# A nanobody against titin

The starting design is a nanobody modelled against part of human titin, the giant elastic protein of muscle. It lies across several titin strands and their neighbouring loops, using all three CDRs and some framework. Every structure and binding outcome here comes from computation, not measurement.

Target: MHHHHHHSSKTTLAARILTKPRSMTVYEGESARFSCDTDGEPVPTVTWLRKGQVLSTSARHQVTTTKYKSTFEISSVQASDEGNYSVVVENSEGKQEAEFTLTIQK

Starting design: QVQLVESGGGLVRTGGSLRLSCAASGSISDNDVFKWYRQAPGLQREWIATIYSERDPSYASSVEGRFTGSRENEETVYLYLNNLEPEDTAVYYCEVYVEETDEDYWGQGTQVTVSS

Structure prediction before any mutation:
């Protein structure tokens, strides 16, 4: 089909964070769970980061990502887990990032 | 399992209005997001609206200001179509993605025809 100016907006939606992870304070030994709700067309990818390092599922870390939600959980938090974190949500149409903080009390 | 049924389509004159509904049966929660799509003859299906439970809907710019989405409860969403134009003629589909099962469900669609 040949068109010179059929301009409805695109059928895509730039990746966006609908609900940012909330900074939280937890007691040492507890679990900390951060989540974000996302949207985008195409479905976004989600990357959790600390100090530039990608966080993935490991011994004390659990990352779970579905189409429009991602969670990052730290079990049995330790003082060394305290600090700044970020999450990046991205698709071919755009990217958003949010920062959050984990504070640990004794 | 989830089944979706759209309704409310029909024939309407330019400038007219319709209300589409999408009713889900099965396990749906507030966290499950509904989307509206449409497909005109010979064109690709296009996203037109996302209906959340606790935030304002998102719209494609081609329909923003004319279409309004709402969620009545966990299982039912509406799409109000106002100031309809002939290019709005399409089959309108609802879709829900169920987070718990990581599955998409689609309705069969409802036809909207806008006459000049």
């Amino acid at each position: 089909m040949h068109h010179h100016h059929h301009h409805s907006s695109k059928t895509t939606l730039a990746a966006r964070i609908l609900t940012k992870p909330r900074s939280m304070t937890v007691y040492e030994g507890e679990s900390a769970r951060f989540s974000c709700d996302t949207d985008g067309e195409p479905v976004p990818t989600v990357t959790w980061l600390r100090k530039g390092q990608v966080l993935s599922t490991s011994a004390r870390h659990q990352v779970t990502t579905t189409k429009y939600k991602s969670t990052f959980e730290i079990s049995s938090v330790q003082a060394s887990d305290e600090g700044n974190y970020s999450v990046v949500v991205e698709n071919s149409e755009g990217k958003q990032e949010a920062e959050f903080t984990l504070t640990i009390q004794k | 399992q989830v089944q979706l049924v759209e309704s409310g389509g029909g024939l309407v004159r330019t400038g007219g209005s319709l209300r589409l509904s999408c009713a889900a049966s099965g396990s749906i929660s507030d966290n499950d997001v509904f989307k509206w799509y449409r497909q005109a003859p010979g064109l690709q299906r296009e996203w037109i609206a996302t209906i959340y439970s606790e935030r304002d809907p998102s719209y494609a710019s081609s329909v923003e200001g004319r279409f309004t989405g709402s969620r009545e409860n966990e299982e039912t969403v509406y799409l109000y179509l106002n100031n309809l134009e002939p290019e709005d003629t399409a089959v309108y589909y609802c879709e829900v993605y169920v987070e718990e099962t990581d599955e998409d469900y689609w309705g069969q669609g409802t036809q909207v025809t806008v006459s000049s």

Residues are numbered sequentially along each chain, not by an antibody scheme.

From CDR1, Lys35 forms salt bridges with titin's Asp39 and Glu41. In CDR2, Tyr52 and Arg55 rest against titin's Leu18, while CDR3 reaches the target's Thr66, Lys67 and Tyr68. Framework residues Glu46 and Trp47 lie against titin's Thr11 and Leu13. This design is the current lead as the rounds begin.

## CDR2 and its neighbours

Could changing valine 33 to isoleucine, arginine 55 to tyrosine and serine 58 to threonine boost affinity? The binder's Val33 has no steady contact. Arg55 touches titin's Leu18 and hydrogen-bonds to its backbone and to Thr19, while Ser58 bonds to titin's Arg16.

Prediction: Yes, binding likely improves, and this becomes the current lead. Ile33 meets titin's Tyr68. Tyr55 lies against Leu18 and Asp37, hydrogen-bonding to Thr19 and Asp37, and Thr58 touches Leu13 and bonds to Asp39. Elsewhere, the binder's Lys35 trades its Asp39 salt bridge for a hydrogen bond to Tyr68, its Tyr52 settles against Asp39, and its Tyr37 loses a bond to Glu41. This round alone cannot apportion the credit.

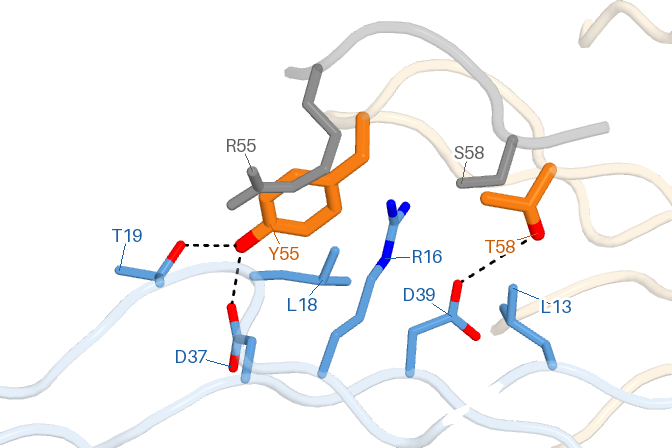
Arginine 55 to tyrosine and serine 58 to threonine, with old side chains gray, new ones orange and titin's Leu13, Arg16, Leu18, Thr19, Asp37 and Asp39 blue. Here and below, any dashes link polar atoms that lie close in one sampled model; the text goes by what most predictions agree on, which may be fewer bonds.

Does tyrosine 55 to methionine strengthen binding? The tyrosine covers titin's Leu18 and hydrogen-bonds to Thr19 and Asp37.

Prediction: No, binding gets weaker, and the variant cannot be placed reliably. Methionine is hydrophobic but has no ring or hydroxyl, so it probably cannot serve this partly polar patch.

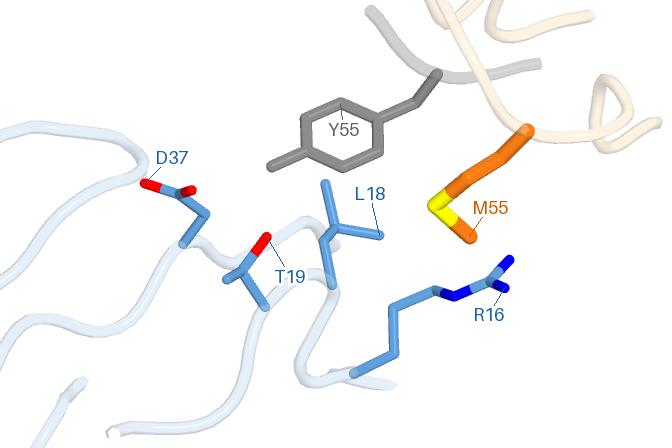
Tyrosine 55 to methionine, beside titin's Arg16, Leu18, Thr19 and Asp37.

## Around titin's Thr66 and Tyr68

Does isoleucine 33 to valine, a reversion beside titin's Tyr68, compromise binding? The isoleucine leans on that residue.

Prediction: No, binding is intact, and the lead keeps Ile33. Valine now reaches Tyr68 too, which suggests that the extra carbon contributed little to the earlier gain.

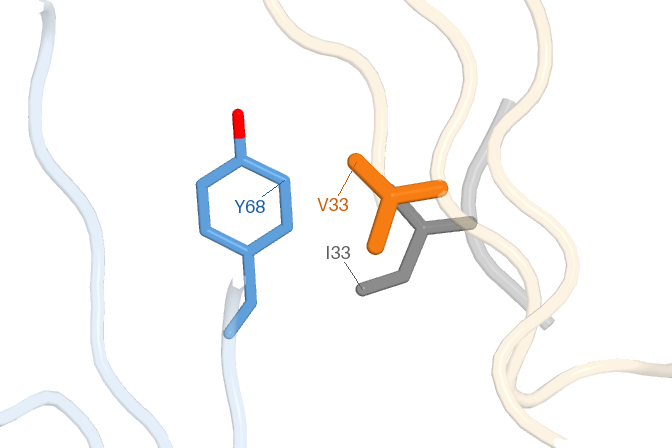
Isoleucine 33 to valine, beside titin's Tyr68.

True or false: would changing glutamate 99 to glutamine outperform the current lead? This CDR3 glutamate hydrogen-bonds to titin's Thr66.

Prediction: False, the two would tie, so Glu99 stays. Glutamine only grazes titin's Thr66 and Lys69. Neither the charge nor the hydrogen bond seems to matter much.

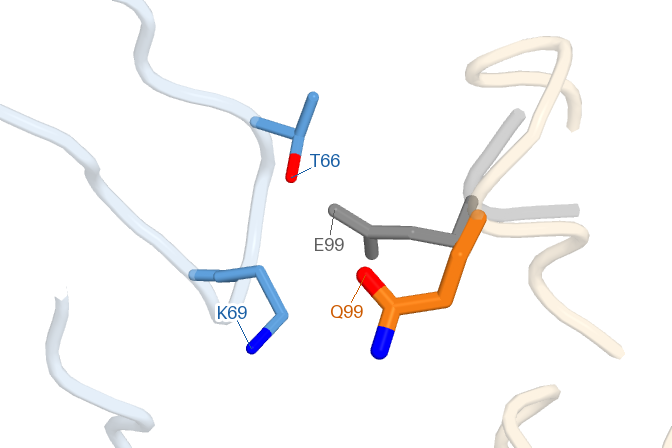
Glutamate 99 to glutamine, near titin's Thr66 and Lys69.

## Facing titin's Asp39 and Glu41

How do tyrosine 52 to arginine, threonine 58 to isoleucine and aspartate 104 to asparagine affect the binder? Tyr52 contacts titin's Leu18 and Thr58 its Leu13, and both hydrogen-bond to Asp39. Asp104 forms a salt bridge with titin's Lys67.

Prediction: The variant probably underperforms the current lead, and its position is uncertain. It gives up a ring, a small polar side chain and a negative charge, any of which could be responsible.

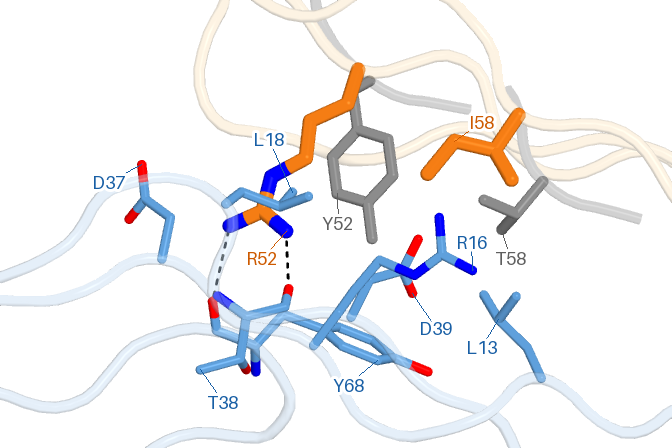
Tyrosine 52 to arginine and threonine 58 to isoleucine, with titin's Leu13, Arg16, Leu18, Asp37, Thr38, Asp39 and Tyr68.

Could isoleucine 33 to proline, tyrosine 52 to phenylalanine and tyrosine 55 to histidine boost affinity? Ile33 touches titin's Tyr68, while the tyrosines share Leu18 and bond to Asp39, Thr19 and Asp37.

Prediction: No, they likely reduce binding, and no dependable arrangement emerges. Proline may distort CDR1, or histidine may fall short of tyrosine's partners, but the mutations cannot be judged separately here.

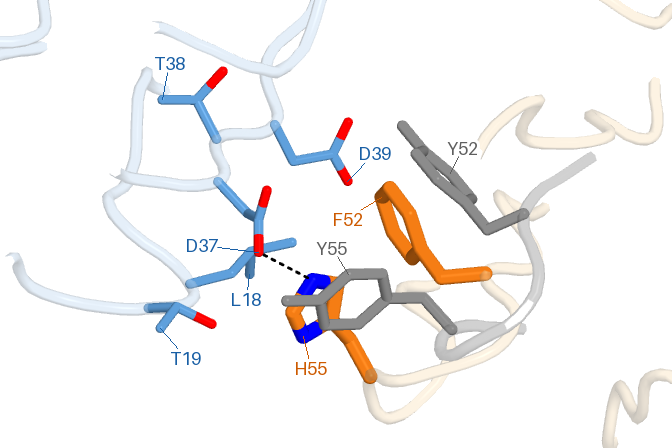
Tyrosine 55 to histidine and tyrosine 52 to phenylalanine, with titin's Leu18, Thr19, Asp37, Thr38 and Asp39.

Does lysine 35 to phenylalanine strengthen binding? The lysine forms a salt bridge with titin's Glu41, and both touches and hydrogen-bonds to Tyr68.

Prediction: No, binding gets much weaker, with no trustworthy placement. Phenylalanine can supply neither polar interaction, and probably leaves Glu41 facing a nonpolar surface.

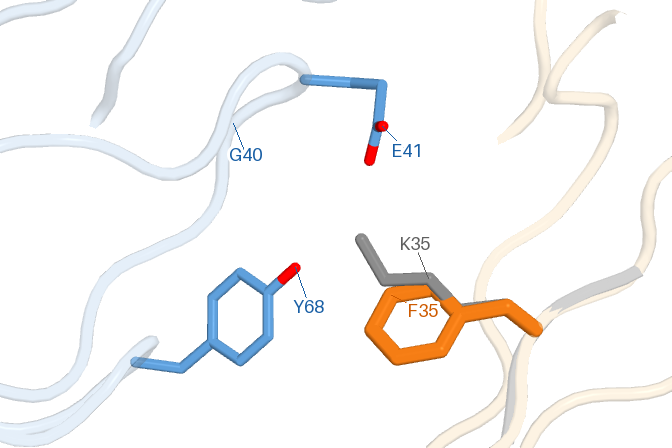
Lysine 35 to phenylalanine, laid onto the earlier design's pose beside titin's Gly40, Glu41 and Tyr68.

Does threonine 58 to lysine compromise binding? The threonine sits against titin's Leu13 and bonds to Asp39.

Prediction: Yes, binding is compromised, and the docking becomes unclear. Lysine could in principle pair with Asp39, but it may be too long for the space or be repelled by titin's nearby Arg16.

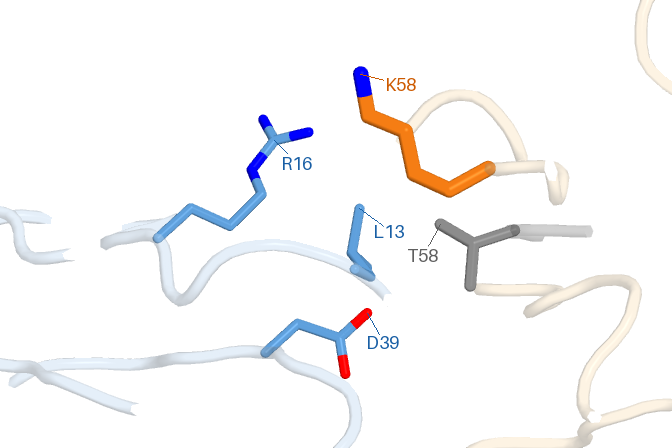
Threonine 58 to lysine, among titin's Leu13, Arg16 and Asp39.

## CDR3 and the surrounding loops

True or false: would changing glutamate 103 to lysine outperform the current lead? The glutamate has no lasting contact with titin.

Prediction: False, the two would tie, and Glu103 remains. Lysine finds no partner either, which likely explains why reversing the charge matters so little.

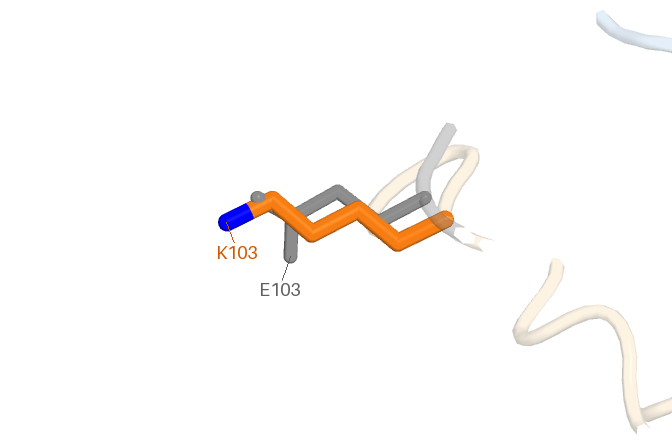
Glutamate 103 to lysine, with no titin residue close enough to draw.

How do lysine 35 to leucine, tyrosine 97 to glutamine and aspartate 102 to glutamate affect the binder? Lys35 holds titin's Glu41 and Tyr68. Tyr97 lies against Lys67 and Tyr68 and bonds to the Lys67 backbone, while Asp102 just brushes Thr66 and Lys67.

Prediction: The variant probably underperforms the current lead by a wide margin, and cannot be positioned with confidence. Losing the charge at 35 fits the phenylalanine result, though losing the ring at 97 could also contribute.

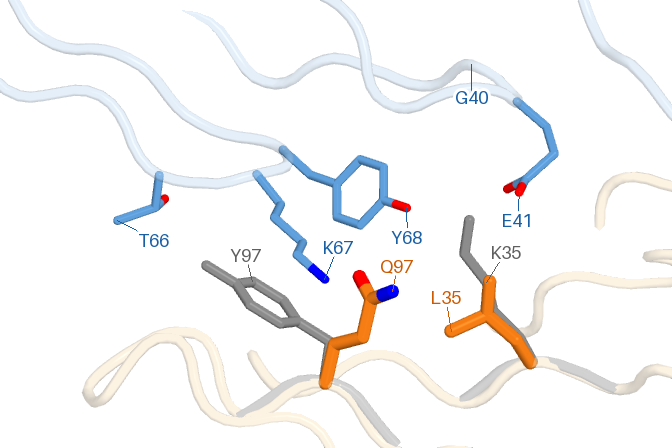
Tyrosine 97 to glutamine and lysine 35 to leucine, laid onto the earlier design's pose with titin's Gly40, Glu41, Thr66, Lys67 and Tyr68.

Could tyrosine 97 to aspartate alone boost affinity? It replaces the residue nestled against titin's Lys67 and Tyr68.

Prediction: No, it likely reduces binding sharply, leaving the fit unresolved. A negative charge near Lys67 looks plausible, but aspartate is probably too short to replace the ring's surface or the hydroxyl's backbone bond.

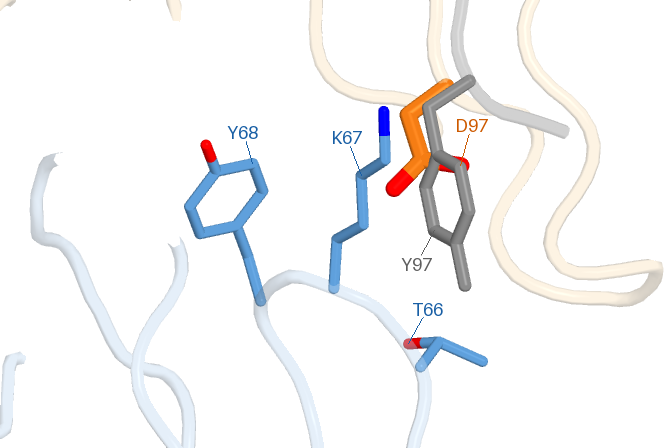
Tyrosine 97 to aspartate, beside titin's Thr66, Lys67 and Tyr68.

Do aspartate 30 to leucine, asparagine 31 to aspartate and glutamate 54 to aspartate strengthen binding? None of these binder residues touches titin consistently.

Prediction: No, binding stays about the same, and the lead is unchanged. The replacements also stay clear of the target, so their chemistry presumably counts for little.

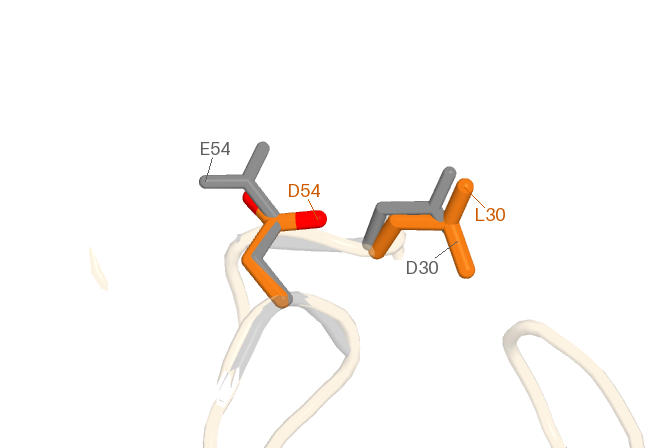
Glutamate 54 to aspartate and aspartate 30 to leucine, with no titin residue near enough to show.

Do tyrosine 52 to serine, tyrosine 55 to glutamine and tyrosine 97 to asparagine compromise binding? The CDR2 pair covers titin's Leu18 and bonds to nearby polar residues, while Tyr97 meets Lys67 and Tyr68.

Prediction: Yes, binding is severely compromised, and no convincing complex forms. All the replacements can hydrogen-bond, which suggests that polarity cannot stand in for the rings' collective size and reach.

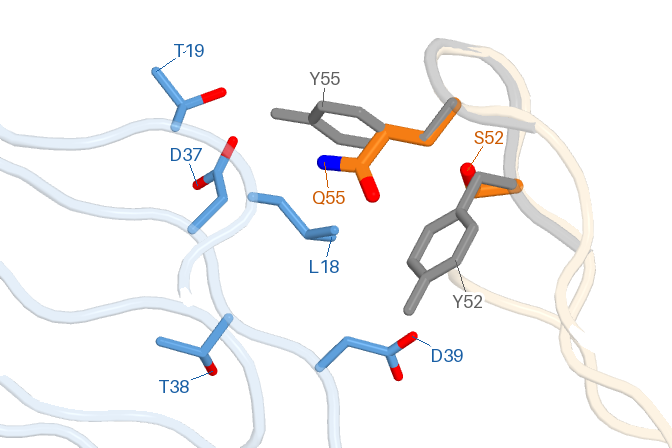
Tyrosine 55 to glutamine and tyrosine 52 to serine, laid onto the earlier design's pose with titin's Leu18, Thr19, Asp37, Thr38 and Asp39.

## Along titin's strands and the binder's rim

True or false: would reverting threonine 58 to serine outperform the current lead? The threonine contacts titin's Leu13 and hydrogen-bonds to Asp39.

Prediction: True, it would, and it becomes the current lead. Serine keeps the Asp39 bond but loses Leu13, and the binder's Lys35 stops packing against Tyr68. These losses do not explain the gain, though a smaller residue may fit more easily. With the valine reversion, this points to Tyr55 as the likely source of the first round's improvement.

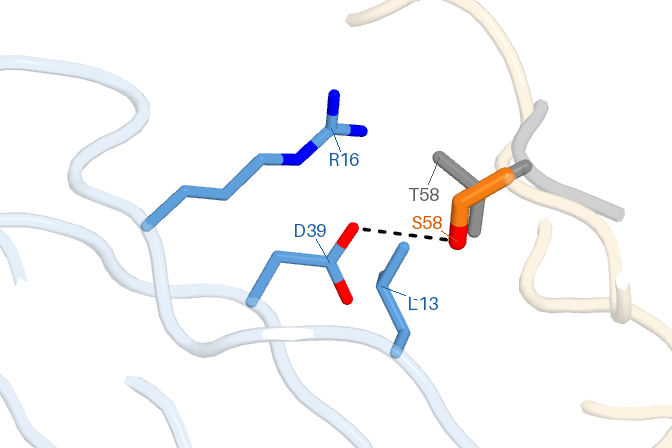
Threonine 58 to serine, among titin's Leu13, Arg16 and Asp39.

How does asparagine 31 to aspartate alone affect the binder? This CDR1 asparagine has no steady partner on titin.

Prediction: It probably matches the current lead, which keeps Asn31. Aspartate is equally unengaged, consistent with a position outside the interface.

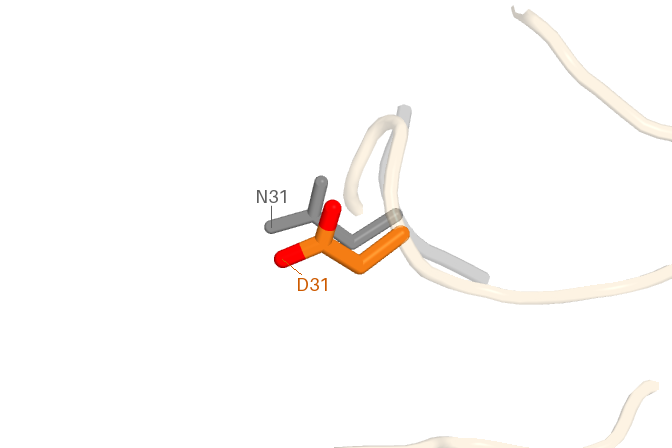
Asparagine 31 to aspartate, with no titin residue within drawing range.

Could serine 58 to phenylalanine boost affinity? The serine hydrogen-bonds to titin's Asp39.

Prediction: No, it likely reduces binding greatly, and the binder's placement becomes doubtful. The ring removes the hydroxyl and probably crowds the site. Like lysine's result and serine's advantage over threonine, this suggests limited room.

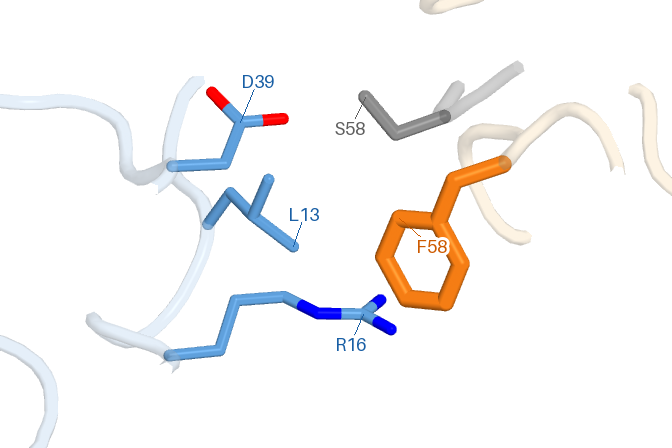
Serine 58 to phenylalanine, among titin's Leu13, Arg16 and Asp39.

Does tyrosine 52 to phenylalanine alone strengthen binding? The tyrosine lies against titin's Leu18 and Asp39 and hydrogen-bonds to the latter.

Prediction: Yes, it strengthens binding, and this becomes the current lead. Phenylalanine touches the same residues without the hydrogen bond. Burying the hydroxyl may have cost more than it returned, with the binder's Ser58 already bonding to Asp39. The earlier setback involving Phe52 therefore more likely arose from Pro33 or His55.

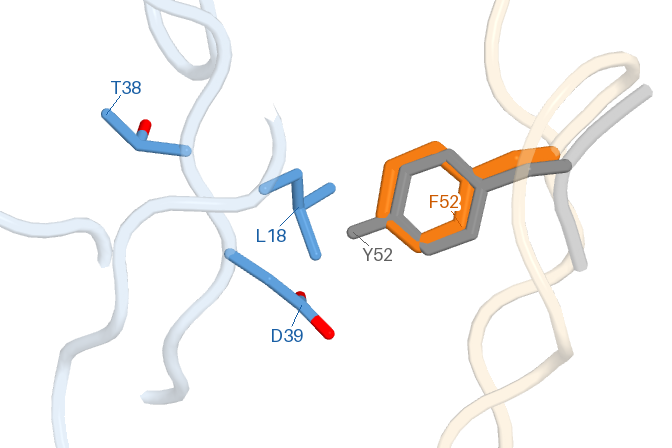
Tyrosine 52 to phenylalanine, beside titin's Leu18, Thr38 and Asp39.

Do tyrosine 55 to lysine, aspartate 102 to glycine and aspartate 104 to glutamate compromise binding? Tyr55 lies across titin's Leu18, Thr19 and Asp37, bonding to the last two. Asp102 skims Thr66 and Lys67, and Asp104 pairs with Lys67.

Prediction: Yes, binding is compromised, so the lead stands. Lys55 still touches Leu18 and forms a salt bridge with Asp37, but loses Thr19. Gly102 makes no steady contact, Glu104 keeps the Lys67 bridge, and the binder's Phe52 gains contact with Tyr68. Losing Tyr55 is a plausible cause, as with methionine, though the CDR3 mutations may share the blame.

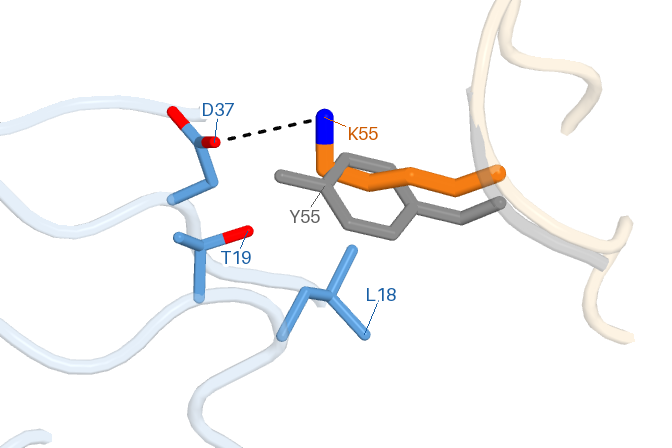
Tyrosine 55 to lysine, beside titin's Leu18, Thr19 and Asp37.

## The whole interface

The best design carries valine 33 to isoleucine, tyrosine 52 to phenylalanine and arginine 55 to tyrosine, with serine restored at 58. It is predicted to bind far better than the starting design, with a confidently modelled interface.

Final design: QVQLVESGGGLVRTGGSLRLSCAASGSISDNDIFKWYRQAPGLQREWIATIFSEYDPSYASSVEGRFTGSRENEETVYLYLNNLEPEDTAVYYCEVYVEETDEDYWGQGTQVTVSS

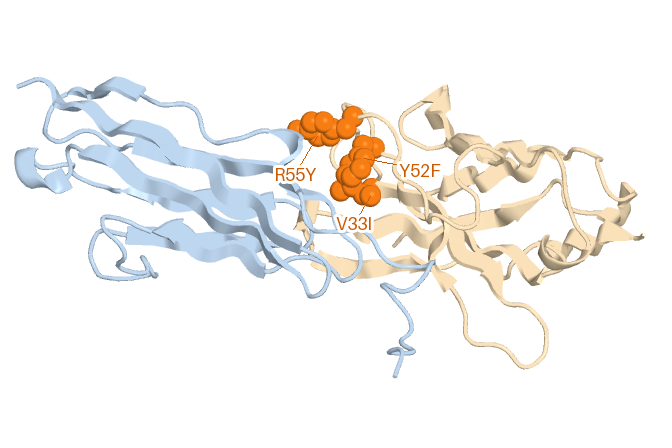
The final complex, with titin pale blue, the binder pale orange and side chains that differ from the start as orange spheres.

The predictions favor aromatic rings supported by well-placed polar groups. Over titin's Leu18, they favor phenylalanine at binder position 52 and tyrosine at 55, whose hydroxyl can reach Thr19 and Asp37. Position 58 does best with a small serine bonding to Asp39. Lys35 answers titin's Glu41, and Tyr97 fits against Lys67 and Tyr68.

The binder's Asp104 salt bridge to Lys67 is never tested alone, and its framework contacts with titin's Lys10 to Leu13 are never mutated. Position 33 accepts valine or isoleucine, and positions 30, 31, 54, 99 and 103 tolerate the changes tried, although the binder's Glu54 ends up near the like charge of titin's Asp37.

The predictions argue against bulk at 58, a nonpolar residue at 35, and giving up the tyrosines at 55 or 97, even for a charge that seems to complement the target.